# A helical minibinder against bacterial thioredoxin

The starting design was a 90-residue helical minibinder that laid its first helix across loops and a helix of a bacterial thioredoxin. All structures and binding effects described here were computed, not measured.

Target sequence: MKKLLPLLIVLIVAVSCKSGSQEKSTTDSTVNASQTVVITKALFLEKVMNYEKNPQEWVYLGEKPAVIDFYADWCGPCKMIAPYLEEIAAEQKDSLIVYKLDTEAEKELAALFGIQSIPSLLFIPMEGQPQMAQGAMPKEQLMELVNTICFGK

Starting binder sequence: PSLAYREVQKAEYALNEYLGLFYIQKQLLGQVDMPYFSEIIKEKFLEYLRVKKKYLDELSEEEKKEFEENEEKAIKLLKKNGFDLSFLNQ

Folding the sequences together gives this model.
Amino acid sequence: MKKLLPLLIVLIVAVSCKSGSQEKSTTDSTVNASQTVVITKALFLEKVMNYEKNPQEWVYLGEKPAVIDFYADWCGPCKMIAPYLEEIAAEQKDSLIVYKLDTEAEKELAALFGIQSIPSLLFIPMEGQPQMAQGAMPKEQLMELVNTICFGK
Amino acid sequence: PSLAYREVQKAEYALNEYLGLFYIQKQLLGQVDMPYFSEIIKEKFLEYLRVKKKYLDELSEEEKKEFEENEEKAIKLLKKNGFDLSFLNQ
Repeated sequence: MKKLLPLLIVLIVAVSCKSGSQEKSTTDSTVNASQTVVITKALFLEKVMNYEKNPQEWVYLGEKPAVIDFYADWCGPCKMIAPYLEEIAAEQKDSLIVYKLDTEAEKELAALFGIQSIPSLLFIPMEGQPQMAQGAMPKEQLMELVNTICFGK
Repeated sequence: PSLAYREVQKAEYALNEYLGLFYIQKQLLGQVDMPYFSEIIKEKFLEYLRVKKKYLDELSEEEKKEFEENEEKAIKLLKKNGFDLSFLNQ
């Protein structure tokens, strides 16, 4: 079929920032070798999309589907889902890559995606358009989006 | 590649950065700051054309064709999305 499928933006109401910390030990769980990859502009151009060379179409450069987690260190809900993403990255290491994009360090990339709230997650399939989801969510829901969008199930 | 090609490519990539930012926001998110993109893309496009003109006699025919093909793609994208391209007509 045509590549005219409308961009689907899955808007998920963010979990409130009140006393939302349920994962007390999540802040230090990444002492060991992380399975997620920090992304910069240079790495994005090389591994995701080279918009300097191909600014008119989405041509994904990766060998595996991907998830990009747009986060900041001050963001409580971002910290809530970080361990879920580390678990998913480890469990799916042969079939998926999970990137971390620090919106404070990569303001241009955050602006490119129109990031107005965090966490935001970009799900990238091997073929077709990527899709954005906003807000913290349970690991099961993250995996459902990975299966549907990244793996096409 | 020649020094001239690298200088023109550098200016082309500066333009393409904003074309890509526009494309991603428009095509993937469905929303874009048109006044901002109209102004910055015009600025970068004119600078690219100035640099290309400066080095034109030093480019091979194959290099010229490459830049012209990329320019046509950029113009098609901008026209399709309602940009005012009158600045290209002198």

Along binder helix 1, Y13, N16, L19 and Y23 followed the target loop from E52 to W58, while E17 formed a salt bridge with target K41. Binder I24 sat against the target's hydrophobic M49, L112 and F113, and binder Q25 hydrogen-bonded to the backbone of target A111 and L112. Binder L28 and L29 met target P130 and M132, respectively. From helix 3, L77 reached target Q56.

Each candidate was made from the incumbent, the best design so far, and compared with it.

## 1. L19I + L29Y

L19I + L29Y greatly increased predicted affinity, and this candidate became the incumbent. Binder I19 rested on target P55 as leucine had. Position 29 traded contact with target M132 for a hydrogen bond to the F113 backbone, which a leucine side chain cannot make. That bond plausibly helped, although neither mutation was tested alone. The gain came despite losing the E17 salt bridge and binder Y23's hydrogen bond to target W58.

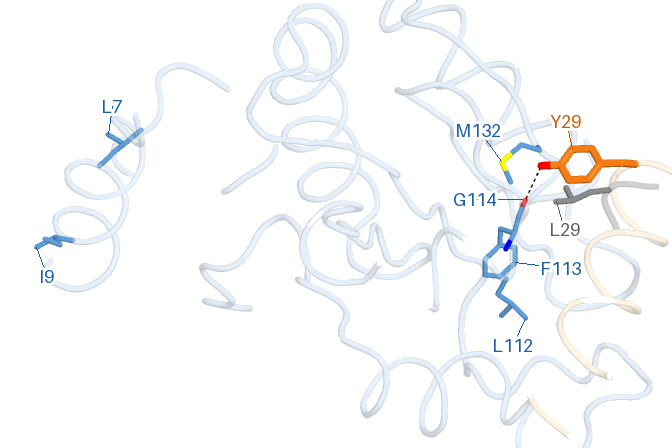
L29Y is shown near target F113, G114 and M132, with the old side chain gray, the new one orange and target residues blue. Each close-up shows one of several predicted models, with close polar atoms joined by dashes; the text goes by what most predictions agree on, which may be fewer bonds.

## 2. Y29F + S38Q

The predicted effect of Y29F + S38Q was strongly negative. No reliable binding arrangement emerged, so new contacts could not be read. Binder S38, on helix 2, had made no consistent target contact, which casts suspicion on Y29F: phenylalanine lacks the hydroxyl that bonded to target F113.

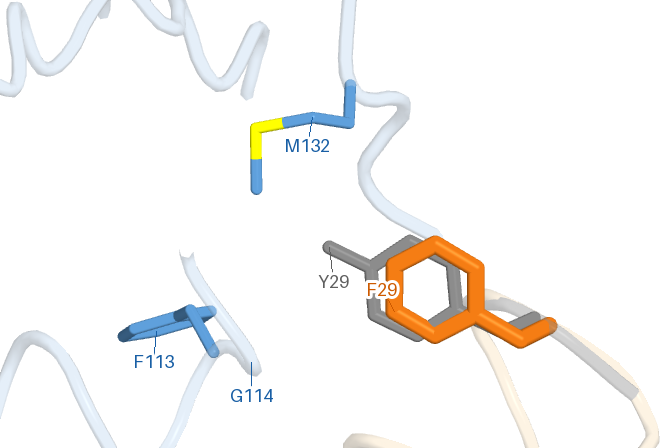
Y29F is overlaid on the incumbent's pose beside target F113, G114 and M132.

## 3. Y13E + G20Y + L77P

With Y13E + G20Y + L77P, predicted affinity decreased. Glutamate at binder position 13 lost tyrosine's contacts with target E52 and K53, while P77 still met Q56. Binder G20 had only grazed target P55 and L112, whereas Y20 pressed against Y51, E52 and P55. The binder shifted and its N16 let go of the loop, suggesting that added bulk displaced useful interactions.

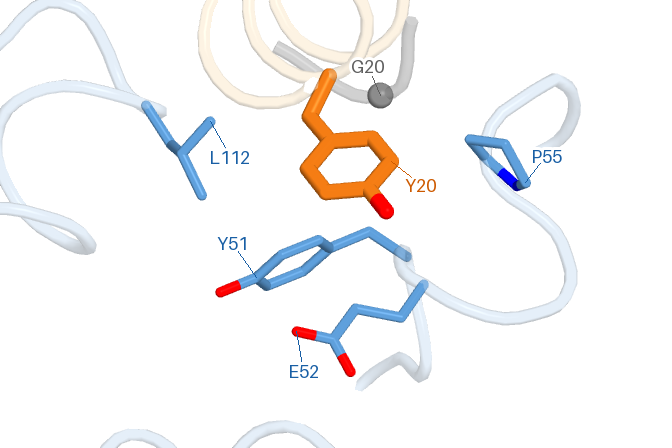
G20Y is shown among target Y51, E52, P55 and L112.

## 4. Y13K + I19Y + L21Y

Y13K + I19Y + L21Y sharply decreased predicted affinity, and the binder could not be placed with confidence. In the incumbent, I19 had touched target P55, and L21 had touched A111 and L112. Tyrosines may have crowded those sites, while K13 removed the ring lying against target E52 and K53.

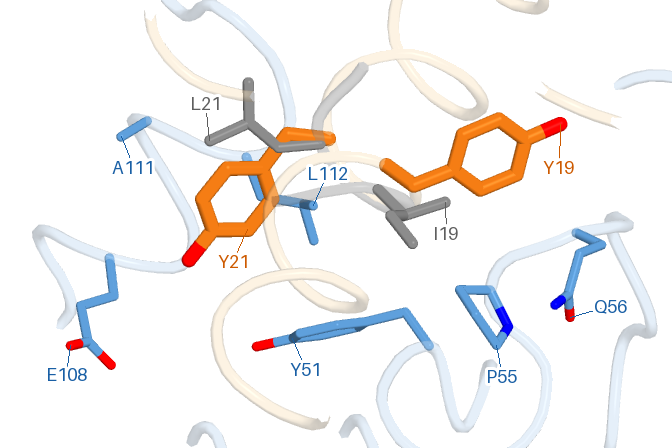
L21Y and I19Y appear with target P55, Q56, A111 and L112.

## 5. N16V + Q25L + L28F

N16V + Q25L + L28F had a large negative predicted effect, leaving the complex's geometry uncertain. The amides of binder N16 and Q25 had bonded to the target backbone at E52 and A111, which valine and leucine side chains cannot do. A ring at position 28 may also have fitted poorly against target F113 and P130.

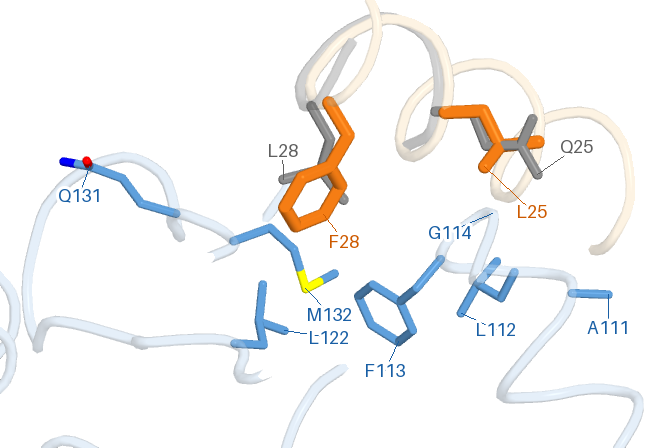
L28F and Q25L are superimposed on the incumbent's pose near target A111, F113, G114 and M132.

## 6. Y13D + K65E + L77F

Predicted affinity decreased steeply with Y13D + K65E + L77F, and no dependable pose was found. Aspartate at binder position 13 would replace an aromatic surface with negative charge beside target E52, a plausible penalty. Binder K65 had no stable target partner and L77 had touched Q56, but the effects of changing them could not be separated.

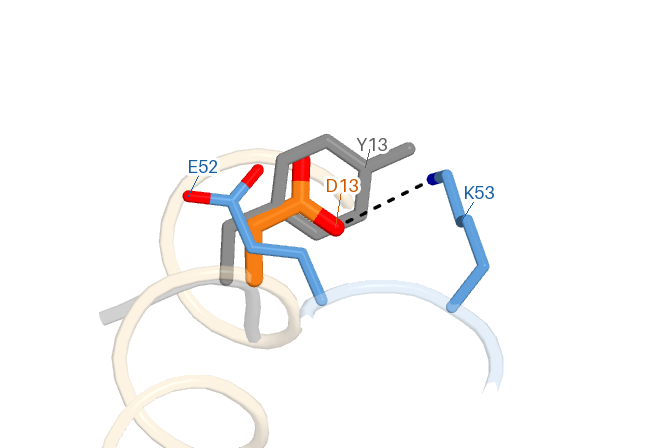
Y13D is shown beside target E52 and K53.

## 7. I24G + Q25A

For I24G + Q25A, the predicted effect was strongly negative, and the binder's placement was unresolved. Binder I24 had nestled among target M49, W58, L112 and F113. Glycine removed that hydrophobic side chain and tends to destabilize helices, while alanine removed the amide that bonded to target A111. Either loss could have mattered.

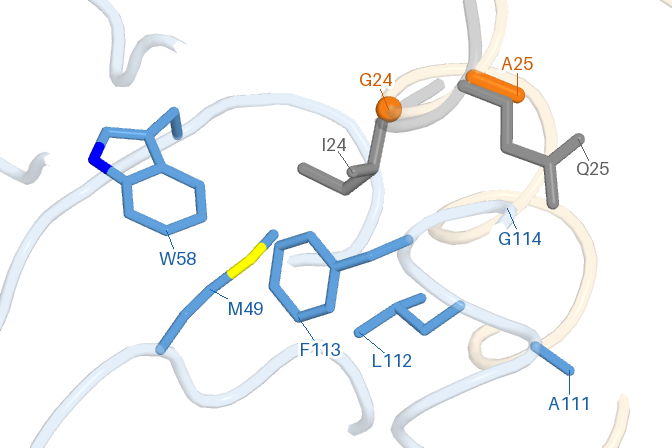
I24G and Q25A are laid onto the incumbent's pose by target M49, W58, A111, L112 and F113.

## 8. I19L + G20I + Q25M

A large decrease in predicted affinity followed I19L + G20I + Q25M. Binder L19 stayed on target P55, and I20 reached Y51. Methionine at position 25, however, kept neither glutamine's hydrogen bond to target A111 nor its contact with G114. New interactions, including a hydrogen bond from binder Y23 to target Q129, apparently could not compensate.

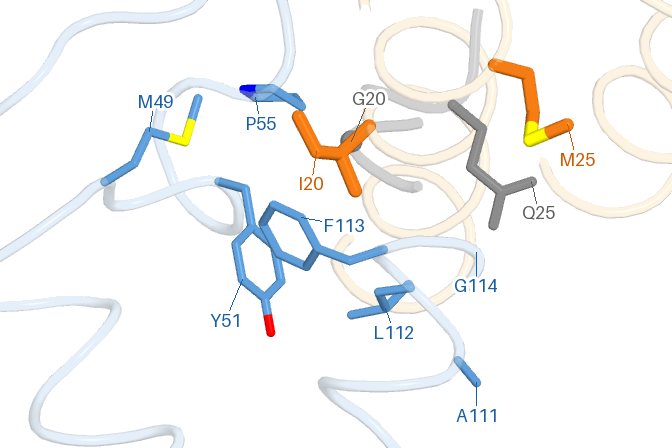
G20I and Q25M appear with target Y51, P55, A111 and G114.

## 9. E17S + Q25I + L77D

E17S + Q25I + L77D greatly decreased predicted affinity and yielded no trustworthy model of the complex. Serine removed a negative charge near target E108, but also shortened a side chain that had touched Y51 and E108. Any electrostatic relief was presumably outweighed by that shortening, the missing Q25 amide or the new charge beside target Q56.

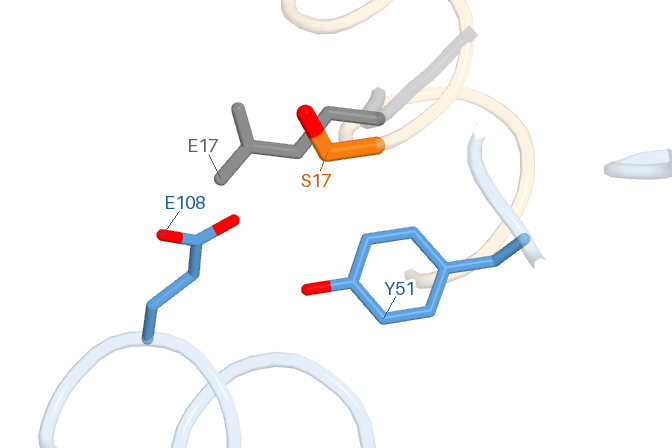
E17S is overlaid on the incumbent's pose next to target Y51 and E108.

## 10. Y23K + I24F + Y29L

The predicted effect of Y23K + I24F + Y29L was large and negative. With no well-defined interface, only the old contacts offered clues. Lysine removed the binder ring lying along target Q56, E57 and W58, and leucine gave up the hydroxyl that bonded to F113. Binder F24 remained hydrophobic but may have been too bulky.

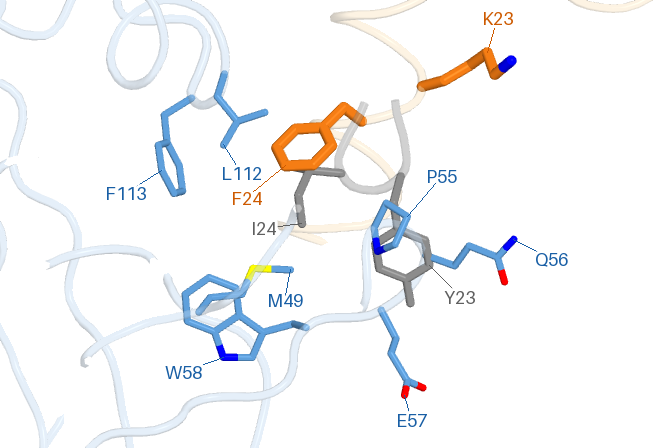
I24F and Y23K are shown near target M49, Q56, W58 and F113.

## 11. L28M + Y29W

With L28M + Y29W, predicted affinity decreased sharply. Binder M28 kept target F113 but exchanged P130 for L122. Binder W29 preserved the hydrogen bond to the F113 backbone and added contact with M132 and Q134. These contacts did not readily explain the loss, and keeping that bond was evidently insufficient.

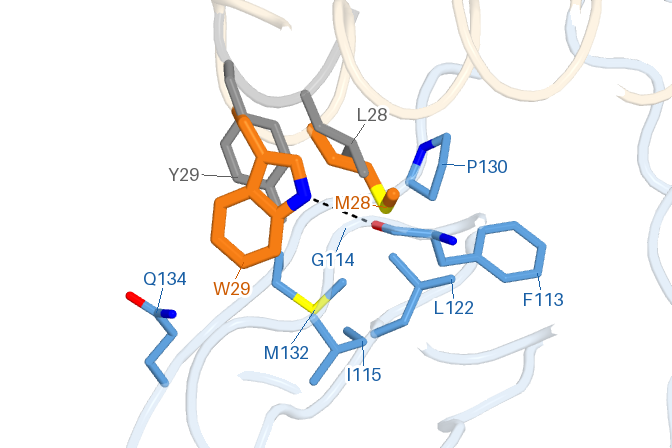
L28M and Y29W appear among target F113, L122, P130, M132 and Q134.

## 12. Y13F + Q27T + L77H

Y13F + Q27T + L77H had a positive predicted effect, and all three mutations passed into the new incumbent. Binder F13 retained contact with target E52 and K53, suggesting that the ring mattered more than the hydroxyl. Binder T27 settled against target Q129, which glutamine had only brushed, and H77 stayed on Q56. Binder Y23 also regained its bond to the W58 backbone. No single mutation could be credited.

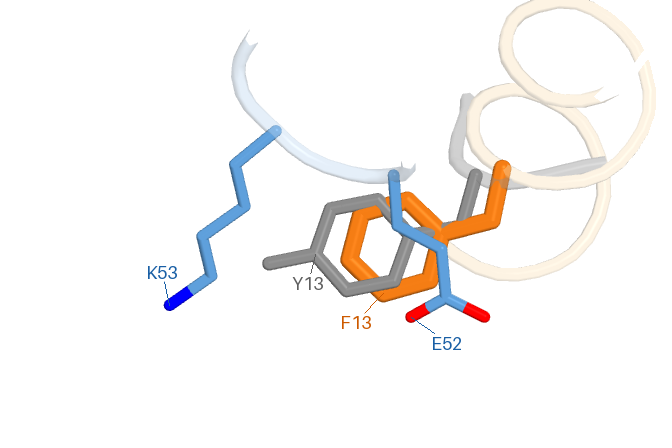
Y13F is shown against target E52 and K53.

## 13. F13Y + L21A + H77F

Predicted affinity increased greatly with F13Y + L21A + H77F, making this candidate the incumbent. Each mutated position kept its target partners: E52 and K53 for 13, L112 for 21, and Q56 for 77. Elsewhere, binder Q25 added a hydrogen bond to the L112 backbone and contact with F113, while binder L28 reached M132. The smaller alanine may have let the helix sit closer, although its effect was not isolated.

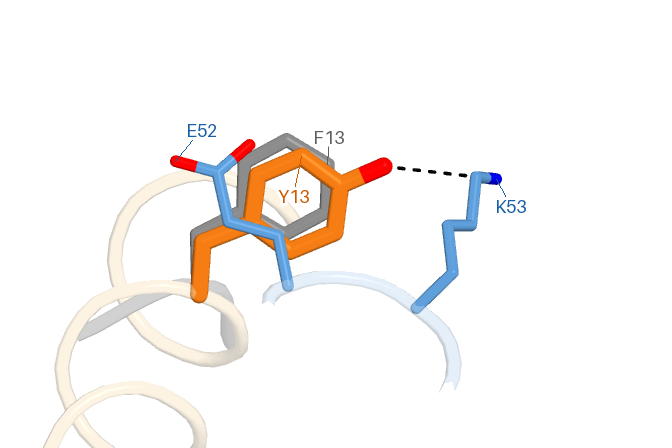
F13Y appears alongside target E52 and K53.

## 14. G20N + Q25A + F77R

G20N + Q25A + F77R had a strongly negative predicted effect, with no convincing placement of the binder. Alanine could not supply Q25's hydrogen bonds to target A111 and L112, a likely cost. Asparagine also added bulk near target P55, and arginine replaced the ring beside Q56 with a flexible, charged chain.

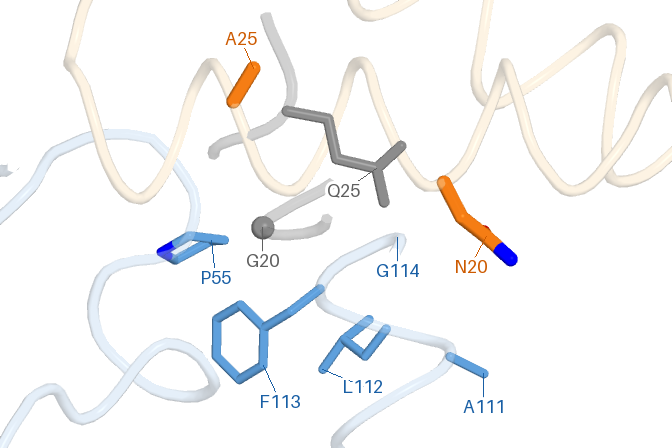
Q25A and G20N are shown with target P55, A111, L112 and F113.

## 15. N16I + G20I + I24M

N16I + G20I + I24M brought a large decrease in predicted affinity. Binder I16 still touched target P55 but lost the hydrogen bond to E52. Binder I20 contacted Y51, P55 and L112, and M24 exchanged target M49 for W58. Meanwhile, binder Y13, E17 and I19 lost contact with K53, E108 and P55, respectively, again suggesting that filling position 20 disturbed its neighbors.

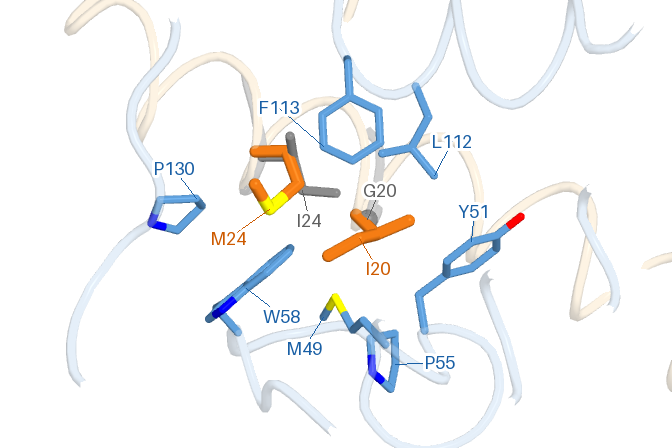
I24M and G20I appear among target M49, Y51, P55, W58 and L112.

## The best design and what the target wants

Candidate 13 was best overall, with predicted affinity far above the start. It differed from the starting design by L19I + L21A + Q27T + L29Y + L77F, and its interface was modelled with confidence.

Final binder sequence: PSLAYREVQKAEYALNEYIGAFYIQKTLYGQVDMPYFSEIIKEKFLEYLRVKKKYLDELSEEEKKEFEENEEKAIKFLKKNGFDLSFLNQ

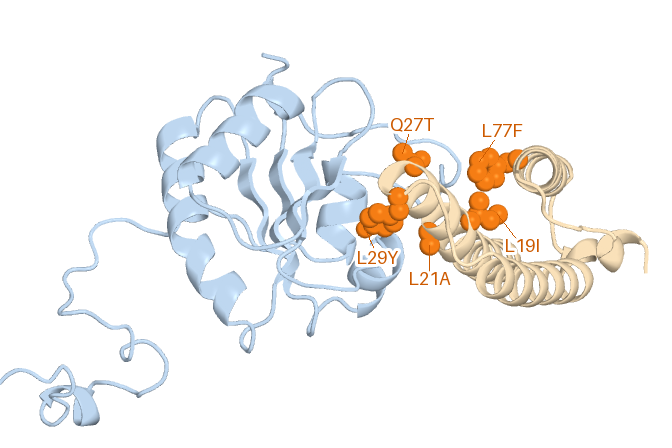
The final complex shows the target in pale blue and the binder in pale orange, with side chains that differ from the start as orange spheres.

Binder helix 1 carried most of the interface. The predictions favored side chains able to hydrogen-bond to the target backbone: N16 to E52, Y23 to W58, Q25 to A111 and L112, and Y29 to F113. Between them, they favored branched hydrophobic residues, I24 and L28, around target F113, along with an aromatic ring at position 13 against E52 and K53. Small residues, G20 and A21, suited the middle of the helix in the best design, while I19, T27 and F77 covered target P55, Q129 and Q56.

The predictions disfavored every candidate that replaced Q25, N16, I24 or L28, enlarged G20, or put a charge at position 13. Because mutations always came in groups, these preferences remained inferences, but together they favored preserving backbone hydrogen bonds and a close fit over adding bulk.